User: The target is an SRPBCC family protein from Dothideomycetidae: MVHIHTQTEIAASPEKVREIFLDFAKLSEWHKTVFKEIHYAPGKTSPDVGDKLKVIGEGMTFEPIVVENSAQKFAWIGSLPYIFTGVHAYHFRHSQENPGNTTFVQEENFSGLLSFLMWTSMGSRTKAGFEKINADLKARAESS

The starting nanobody, numbered sequentially along its chain, is: EVQLVESGGGLVQAGGSLRLSCVASGITISGRFMAWYRQPPGNERDWVATIMGINPVYADSVKGRFTVSRDNAKNTLYLQMNSLEPEDTATYYCWDFDDRIWGQGTLVTVSS

Computed backbone of the complex, before any changes:
């Protein structure tokens, strides 16, 4: 099992941060590197539980399935059959340090036969990517 | 008609165990992408665990304490819950990703 965790404080409400993050049609306005495009399921304008999304990332495309979409958490599962399963969670938590603001948390857990190899070859680059998303989202949310 | 029926909920002391069952009809659960969710009182529905092919996946809050499994002969999905905590109190739902249906839920109450 490989676990990656990042967090950042964002001077905006959890509701605003969540709205910005899940508006995938505007993703390219604030973030262009780790995720180039995220597409809702066909005919959809929101990422509901059970929806298969299409994520076009840097160097790879995958189709995760949404497992949670609530006021403070969005999560999906991505897998390559018989190889690995990864759970990625985005948390829009009320900040304890700065009431009214958001503690934005990203967590990723990989499991399966190749999870160790993915960590040794991709782990630090993956965490840096999460931190880039954090910074870009923070800049977007704080700019109004 | 596809139906999922959960059972096995009840009142249990903290530290105790329960096994929930989700009996499916109208589909064969073998190989299906299925999950357990829970809705704590006054809160939104949370993902608990998923089973995809041979790989179960768990939410961090239940990892090491809960086990999802299926019995294809009985067409039943199980959730074994050990080391229960008051925070596990919720209505538990079974979900089938292919047909996108919920069961009616089974209430679990964990007392301190």
């Amino acid at each position: 099992m490989v676990h990656i965790h990042t967090q950042t404080e964002i001077a905006a409400s959890p509701e605003k941060v969540r709205e910005i993050f899940l508006d995938f049609a505007k993703l390219s306005e604030w973030h262009k590197t780790v995720f180039k495009e995220i597409h809702y399921a066909p005919g959809k304008t929101s990422p509901d539980v059970g929806d298969k999304l299409k994520v076009i990332g840097e160097g790879m495309t995958f189709e995760p399935i949404v497992v949670e979409n609530s006021a403070q958490k969005f999560a999906w599962i991505g897998s390559l059959p018989y190889i690995f399963t990864g759970v990625h969670a985005y948390h829009f938590r009320h900040s304890q340090e700065n009431p009214g603001n958001t503690t934005f948390v990203q967590e990723e857990n990989f499991s399966g036969l190749l999870s160790f190899l993915m960590w040794t070859s991709m782990g630090s680059r993956t965490k840096a990517g999460f931190e880039k998303i954090n910074a870009d989202l923070k800049a977007r949310a704080e700019s109004s | 008609e596809v139906q999922l029926v959960e059972s096995g909920g009840g009142l249990v002391q903290a530290g105790g165990s329960l096994r929930l069952s989700c009996v499916a009809s109208g589909i064969t659960i073998s190989g299906r992408f299925m999950a357990w969710y829970r809705q704590p009182p006054g809160n939104e529905r949370d993902w608990v665990a998923t089973i995809m092919g041979i790989n179960p996946v768990y939410a961090d809050s239940v990892k090491g304490r809960f086990t999802v499994s299926r019995d294809n002969a009985k067409n039943t999905l199980y959730l074994q819950m050990n080391s229960l905590e008051p925070e596990d109190t919720a209505t538990y739902y079974c979900w089938d990703f292919d047909d996108r249906i919920w069961g009616q839920g089974t209430l679990v109450t964990v007392s301190s």

Where does it sit?

Expert: On a mostly hydrophobic strand surface formed by target I65, V67, I77, T85 and V87, and on the neighbouring V49–G50–D51 loop. All structures and outcomes here are a model's predictions, plausible but untested by experiment.

User: What does V57R do, in CDR2?

Expert: Computed binding goes down. The binder's valine rests against target T85 and V87, while with arginine the model finds no reliable complex. A long, charged side chain probably suits this patch poorly.

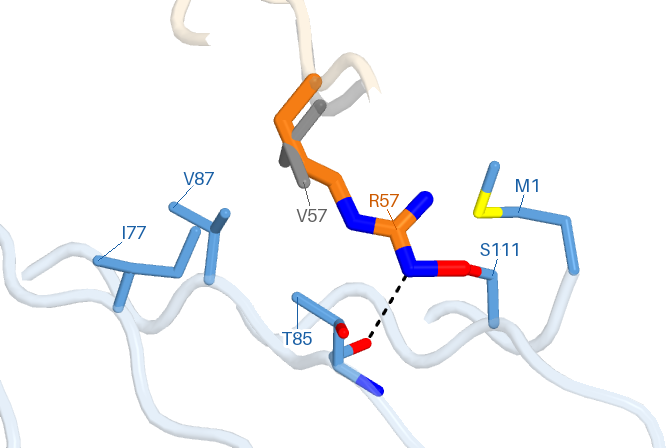
V57R near target I77, T85 and V87, with the old side chain gray, the new one orange and target residues blue. Only one of the repeated predictions is pictured each time, with dashes for its possible hydrogen bonds; the text goes by what most predictions agree on, which may be fewer bonds.

User: And V57F?

Expert: Predicted affinity is higher. The ring keeps target T85 and V87 and also reaches I77 and G86. Covering more nonpolar surface seems to outweigh some lost contacts at binder Y37 and E44. This becomes the template, the best design so far, on which further swaps are made.

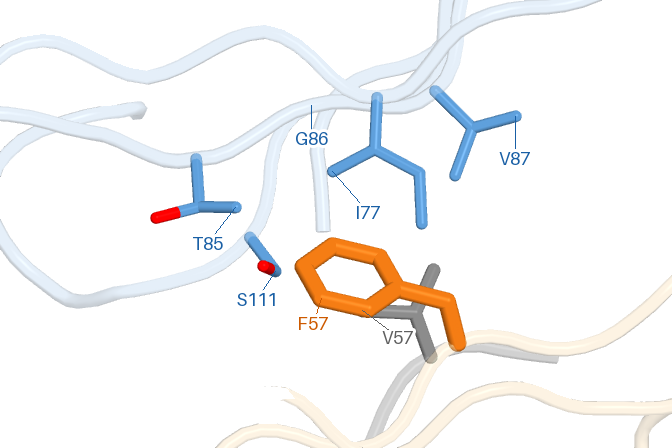
V57F with target I77, T85, G86 and V87.

User: What about F33M, N55D and R100K together?

Expert: The modelled interface improves greatly, and all three enter the template. In CDR1, flexible M33 keeps target I65 and adds I77. In CDR2, D55 gives up a faint touch on target T85. In CDR3, K100 retains the contact with target G50 and the salt bridge to D51, but loses arginine's hydrogen bonds to the loop backbone. No swap can be credited individually.

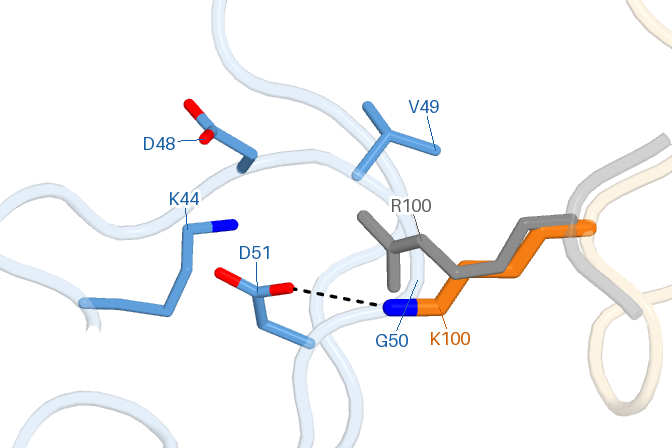
R100K beside target V49, G50 and D51.

User: Next, D55S, F57L and K100G?

Expert: This design underperforms badly in silico, with no dependable placement. Binder D55 has no stable contact to lose, so likelier causes are removing the ring over target V87 and the charge paired with D51.

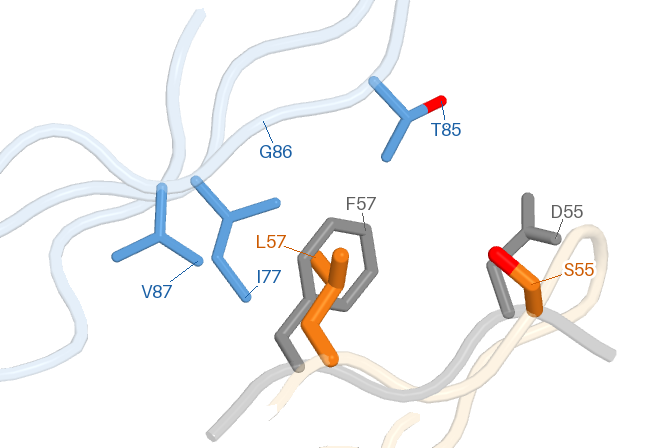
F57L and D55S with target I77, T85, G86 and V87.

User: How does F57G fare?

Expert: Computed binding drops steeply. Glycine only grazes target I77 and V87, presumably leaving bare the surface the ring covers. Binder K63 gains a contact with target N109, but the design still falls well short.

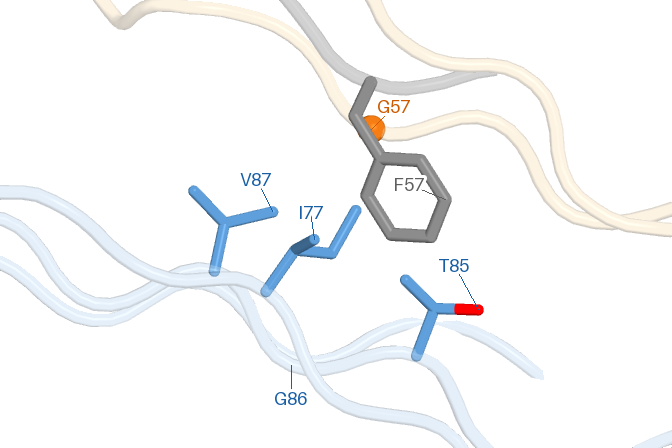
F57G with target I77, T85, G86 and V87.

User: And F57T?

Expert: Predicted affinity is lower. Threonine holds target V87 but loses I77, T85 and G86. The setback is milder than with glycine, consistent with partial coverage of the patch.

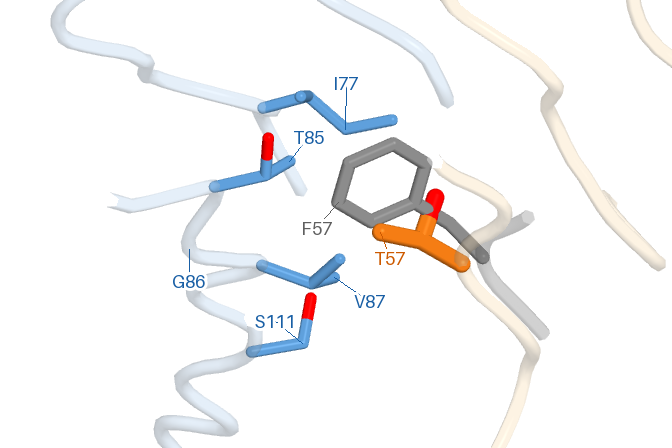
F57T with target I77, T85, G86 and V87.

User: What happens with F97I, in CDR3?

Expert: It is much less likely to bind, by the model, which cannot settle on a complex. Binder F97 lies against target G50, I65 and V67. Isoleucine is hydrophobic too, so the flat ring's shape probably matters.

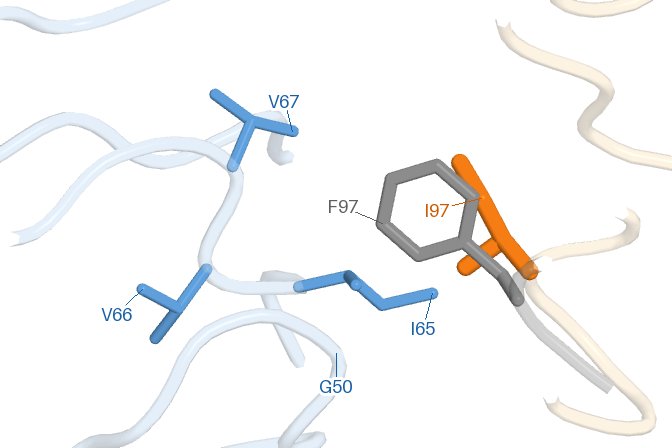
F97I with target G50, I65 and V67.

User: What about F57H with F97L?

Expert: The modelled interface deteriorates sharply, and no trustworthy arrangement emerges. Histidine brings polarity to the patch around target V87, while leucine removes the ring against I65 and V67. Either could be responsible.

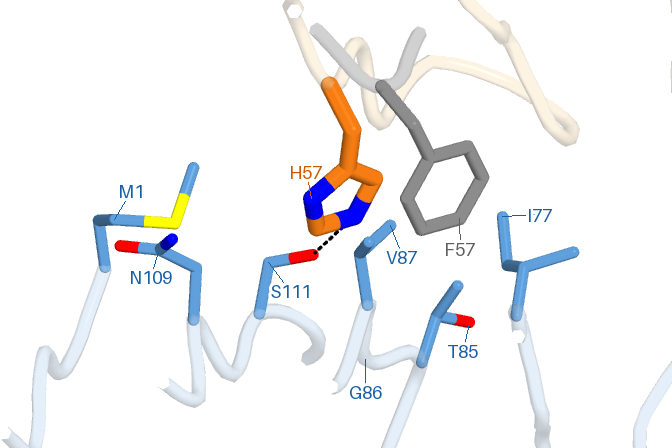
F57H with target I77, T85, G86 and V87.

User: And M52H with K100R?

Expert: Computed binding goes down. In CDR2, H52 contacts target T85 instead of I77, and binder T50 loses I77 too. R100 keeps the D51 salt bridge and regains hydrogen bonds to the target loop, but sits near the like-charged target K44. Uncovering I77 or that repulsion may outweigh the bonds.

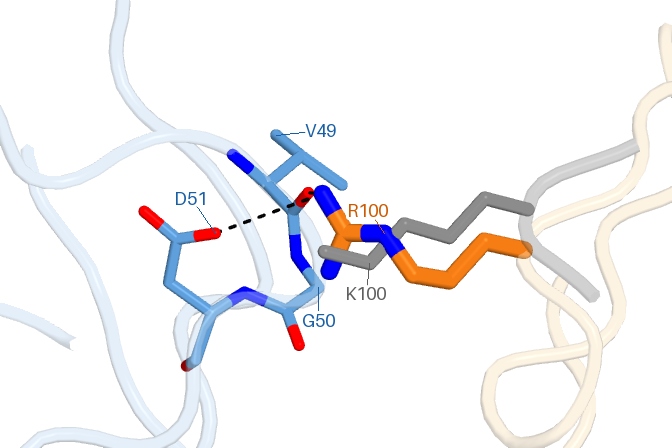
K100R beside target V49, G50 and D51.

User: How about F57W with K100T?

Expert: The pair heavily underperforms in silico, and its placement is uncertain. Tryptophan may be too bulky for phenylalanine's spot over target G86, and threonine cannot form the salt bridge to D51. Their effects cannot be separated.

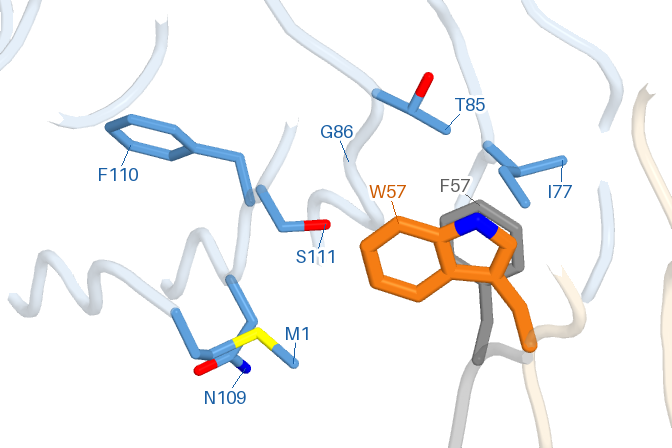
F57W with target I77, T85, G86 and N109.

User: What does F97W do alone?

Expert: Predicted affinity is far lower, with no credible complex. Being aromatic is apparently not enough: the larger ring may not fit between target G50, I65 and V67.

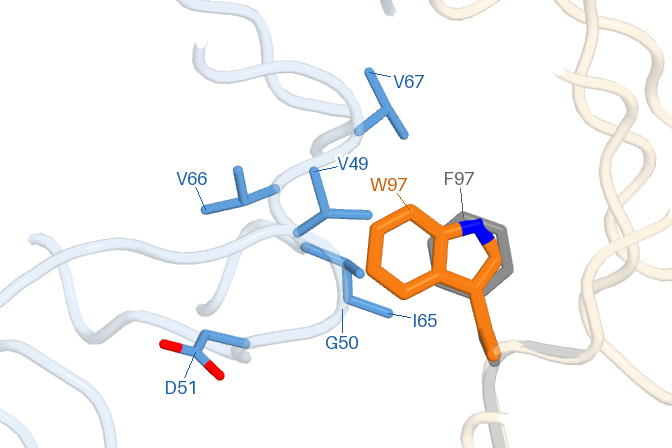
F97W laid onto the earlier design's pose, with target G50, I65 and V67.

User: And A59Y, in CDR2?

Expert: The design is less likely to bind, by the model. Alanine only brushes target K73, whereas tyrosine lies against it. That added contact does not explain the decline.

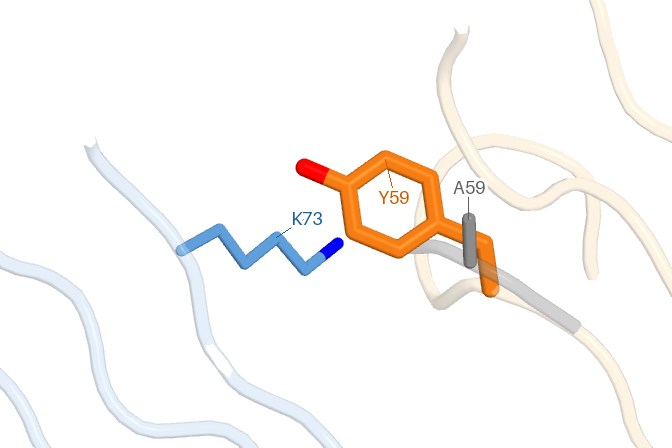
A59Y beside target K73.

User: What about M52K and P56L, both in CDR2?

Expert: This design outperforms the template in silico and replaces it. Binder K52 trades methionine's contact with target I77 for light touches on I65 and S79. Position 56 makes no lasting contact before or after, and binder F57 loses target T85. These contacts do not account for the gain. Removing proline might relax the loop, but that is conjecture.

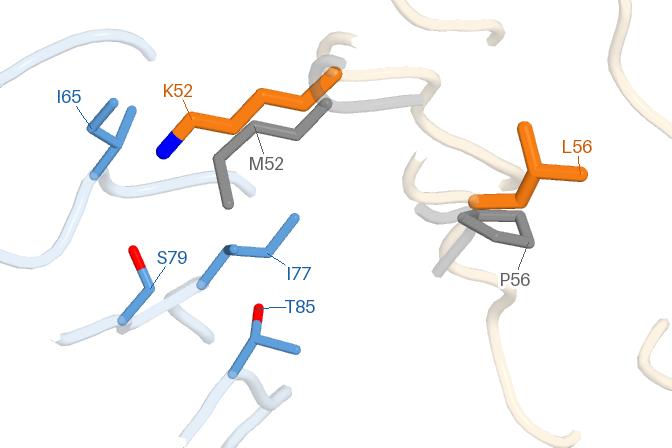
M52K and P56L with target I65, I77, S79 and T85.

User: Next, T50M, F57Y and F97A?

Expert: Computed binding falls a long way. In CDR2, M50 keeps target I77 and adds V67, while Y57 keeps I77 but exchanges G86 and V87 for T85. A97 loses the ring's hold on target G50, I65 and V67, although binder W95 picks up G50. Given the single swaps at 97, that missing ring is a plausible cause.

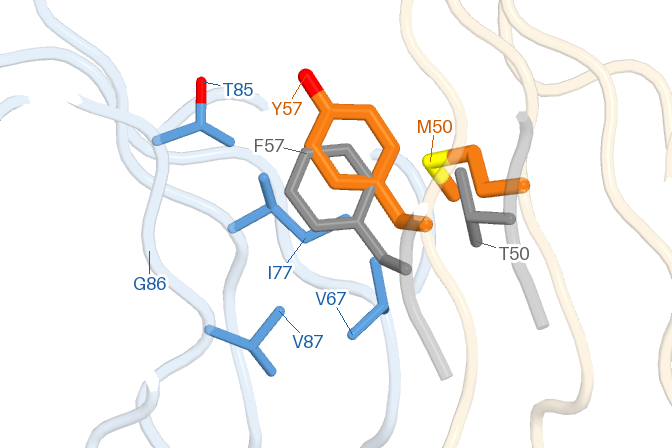
F57Y and T50M with target V67, I77, T85 and V87.

User: And T50D, F57Y and F97I?

Expert: The modelled interface deteriorates severely, leaving no convincing placement. F97I is very costly alone and could suffice. Aspartate also puts a charge where binder T50 meets hydrophobic target I77, and tyrosine adds a hydroxyl to the ring near V87.

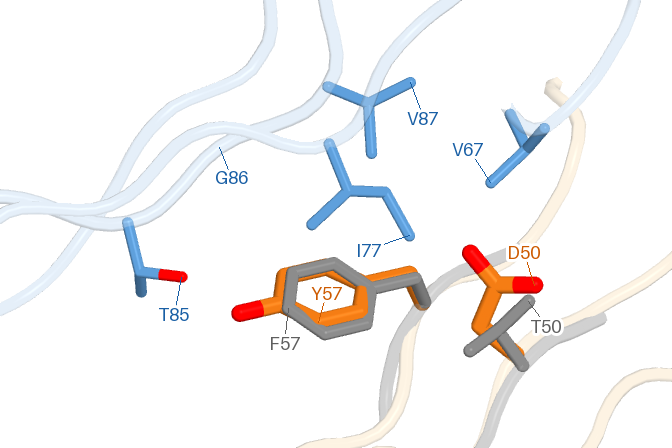
F57Y and T50D laid onto the earlier design's pose, with target V67, I77 and V87.

User: How do T50S, F57T and K100Y fare?

Expert: Predicted affinity is much lower, and the model cannot place the binder with confidence. Serine and threonine offer target I77 less nonpolar surface, and tyrosine has no charge to pair with D51. F57T is unfavorable alone, and the others may compound it.

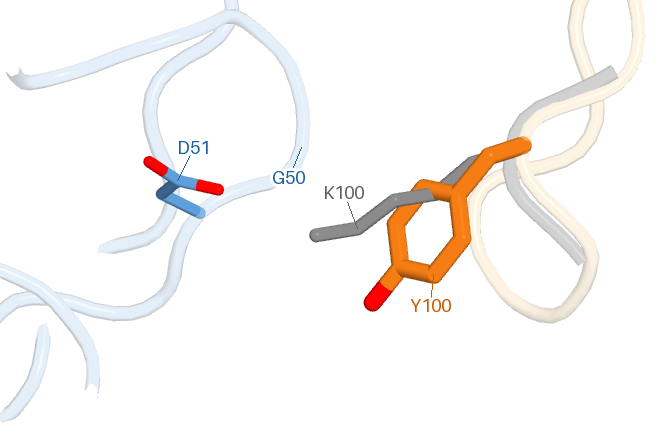
K100Y laid onto the earlier design's pose, with target G50 and D51.

User: What about T50W, W95Y and F97Y?

Expert: The design is far less likely to bind, by the model. In CDR3, Y95 keeps target V49, hydrogen-bonds to its backbone and adds G50, while Y97 preserves phenylalanine's contacts. W50 keeps target I77 and adds T85. However, binder F57 shifts from target I77 and G86 toward T85 and N109, and binder W47 loses V87. Bulky W50 may be crowding its neighbours, though it is not tested alone.

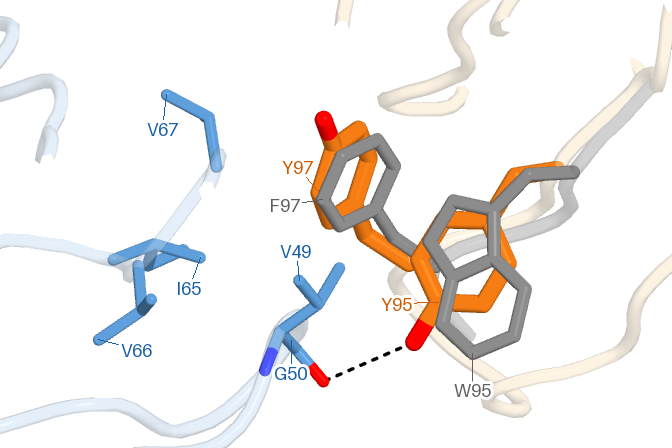
F97Y and W95Y with target V49, G50, I65 and V67.

User: And M33G with K52R?

Expert: Computed binding goes down. Glycine gives up methionine's contact with target I65. Binder R52 leans on I65 instead, but approaches the target's own K52, a like charge. Binder W47, I54 and D55 gain contacts with target I77, Y82 and S79 respectively, apparently too little to offset the missing side chain or the repulsion.

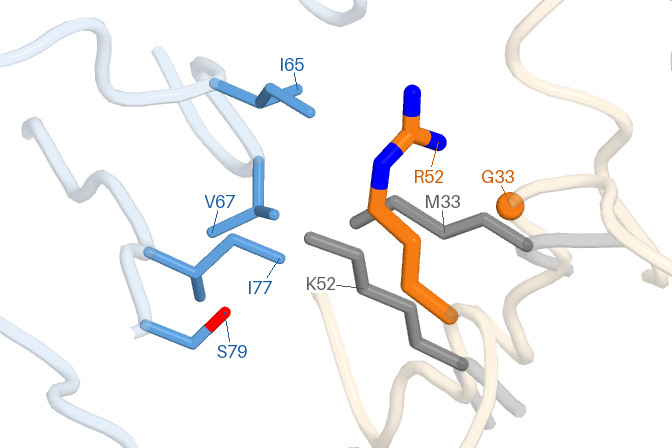
K52R and M33G with target I65, V67, I77 and S79.

User: Which design is best overall?

Expert: The template carrying F33M, M52K, N55D, P56L, V57F and R100K. Its predicted affinity is far higher than the starting nanobody's, and its modelled interface is confident.

Its sequence is: EVQLVESGGGLVQAGGSLRLSCVASGITISGRMMAWYRQPPGNERDWVATIKGIDLFYADSVKGRFTVSRDNAKNTLYLQMNSLEPEDTATYYCWDFDDKIWGQGTLVTVSS

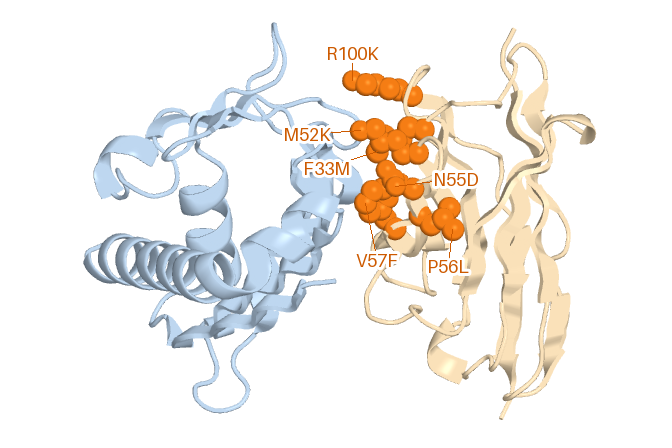
The final complex, with the target pale blue, the binder pale orange and side chains that differ from the start as orange spheres.

User: What does this target want from a binder?

Expert: The predictions favor phenylalanine at binder 57, over target I77, G86 and V87, and at binder 97, against target G50, I65 and V67. Single swaps support both choices.

With less certainty, since these change only in combinations, they favor methionine at binder 33 against target I65, a modest threonine at 50 against I77, tryptophan at 95 against V49, and lysine at 100 paired with D51. K52, D55 and L56 accompany gains without a clear interface role. The binder's framework, never varied, also contributes: Y37 and W47 cover target V67, while E44 and D60 hydrogen-bond to A71 and N109.

The predictions argue against arginine or small side chains at binder 57, isoleucine or tryptophan at 97, and tyrosine at 59. More tentatively, they discourage bulk or charge at 50, losing the positive charge at 100, and placing arginine near the target's lysines.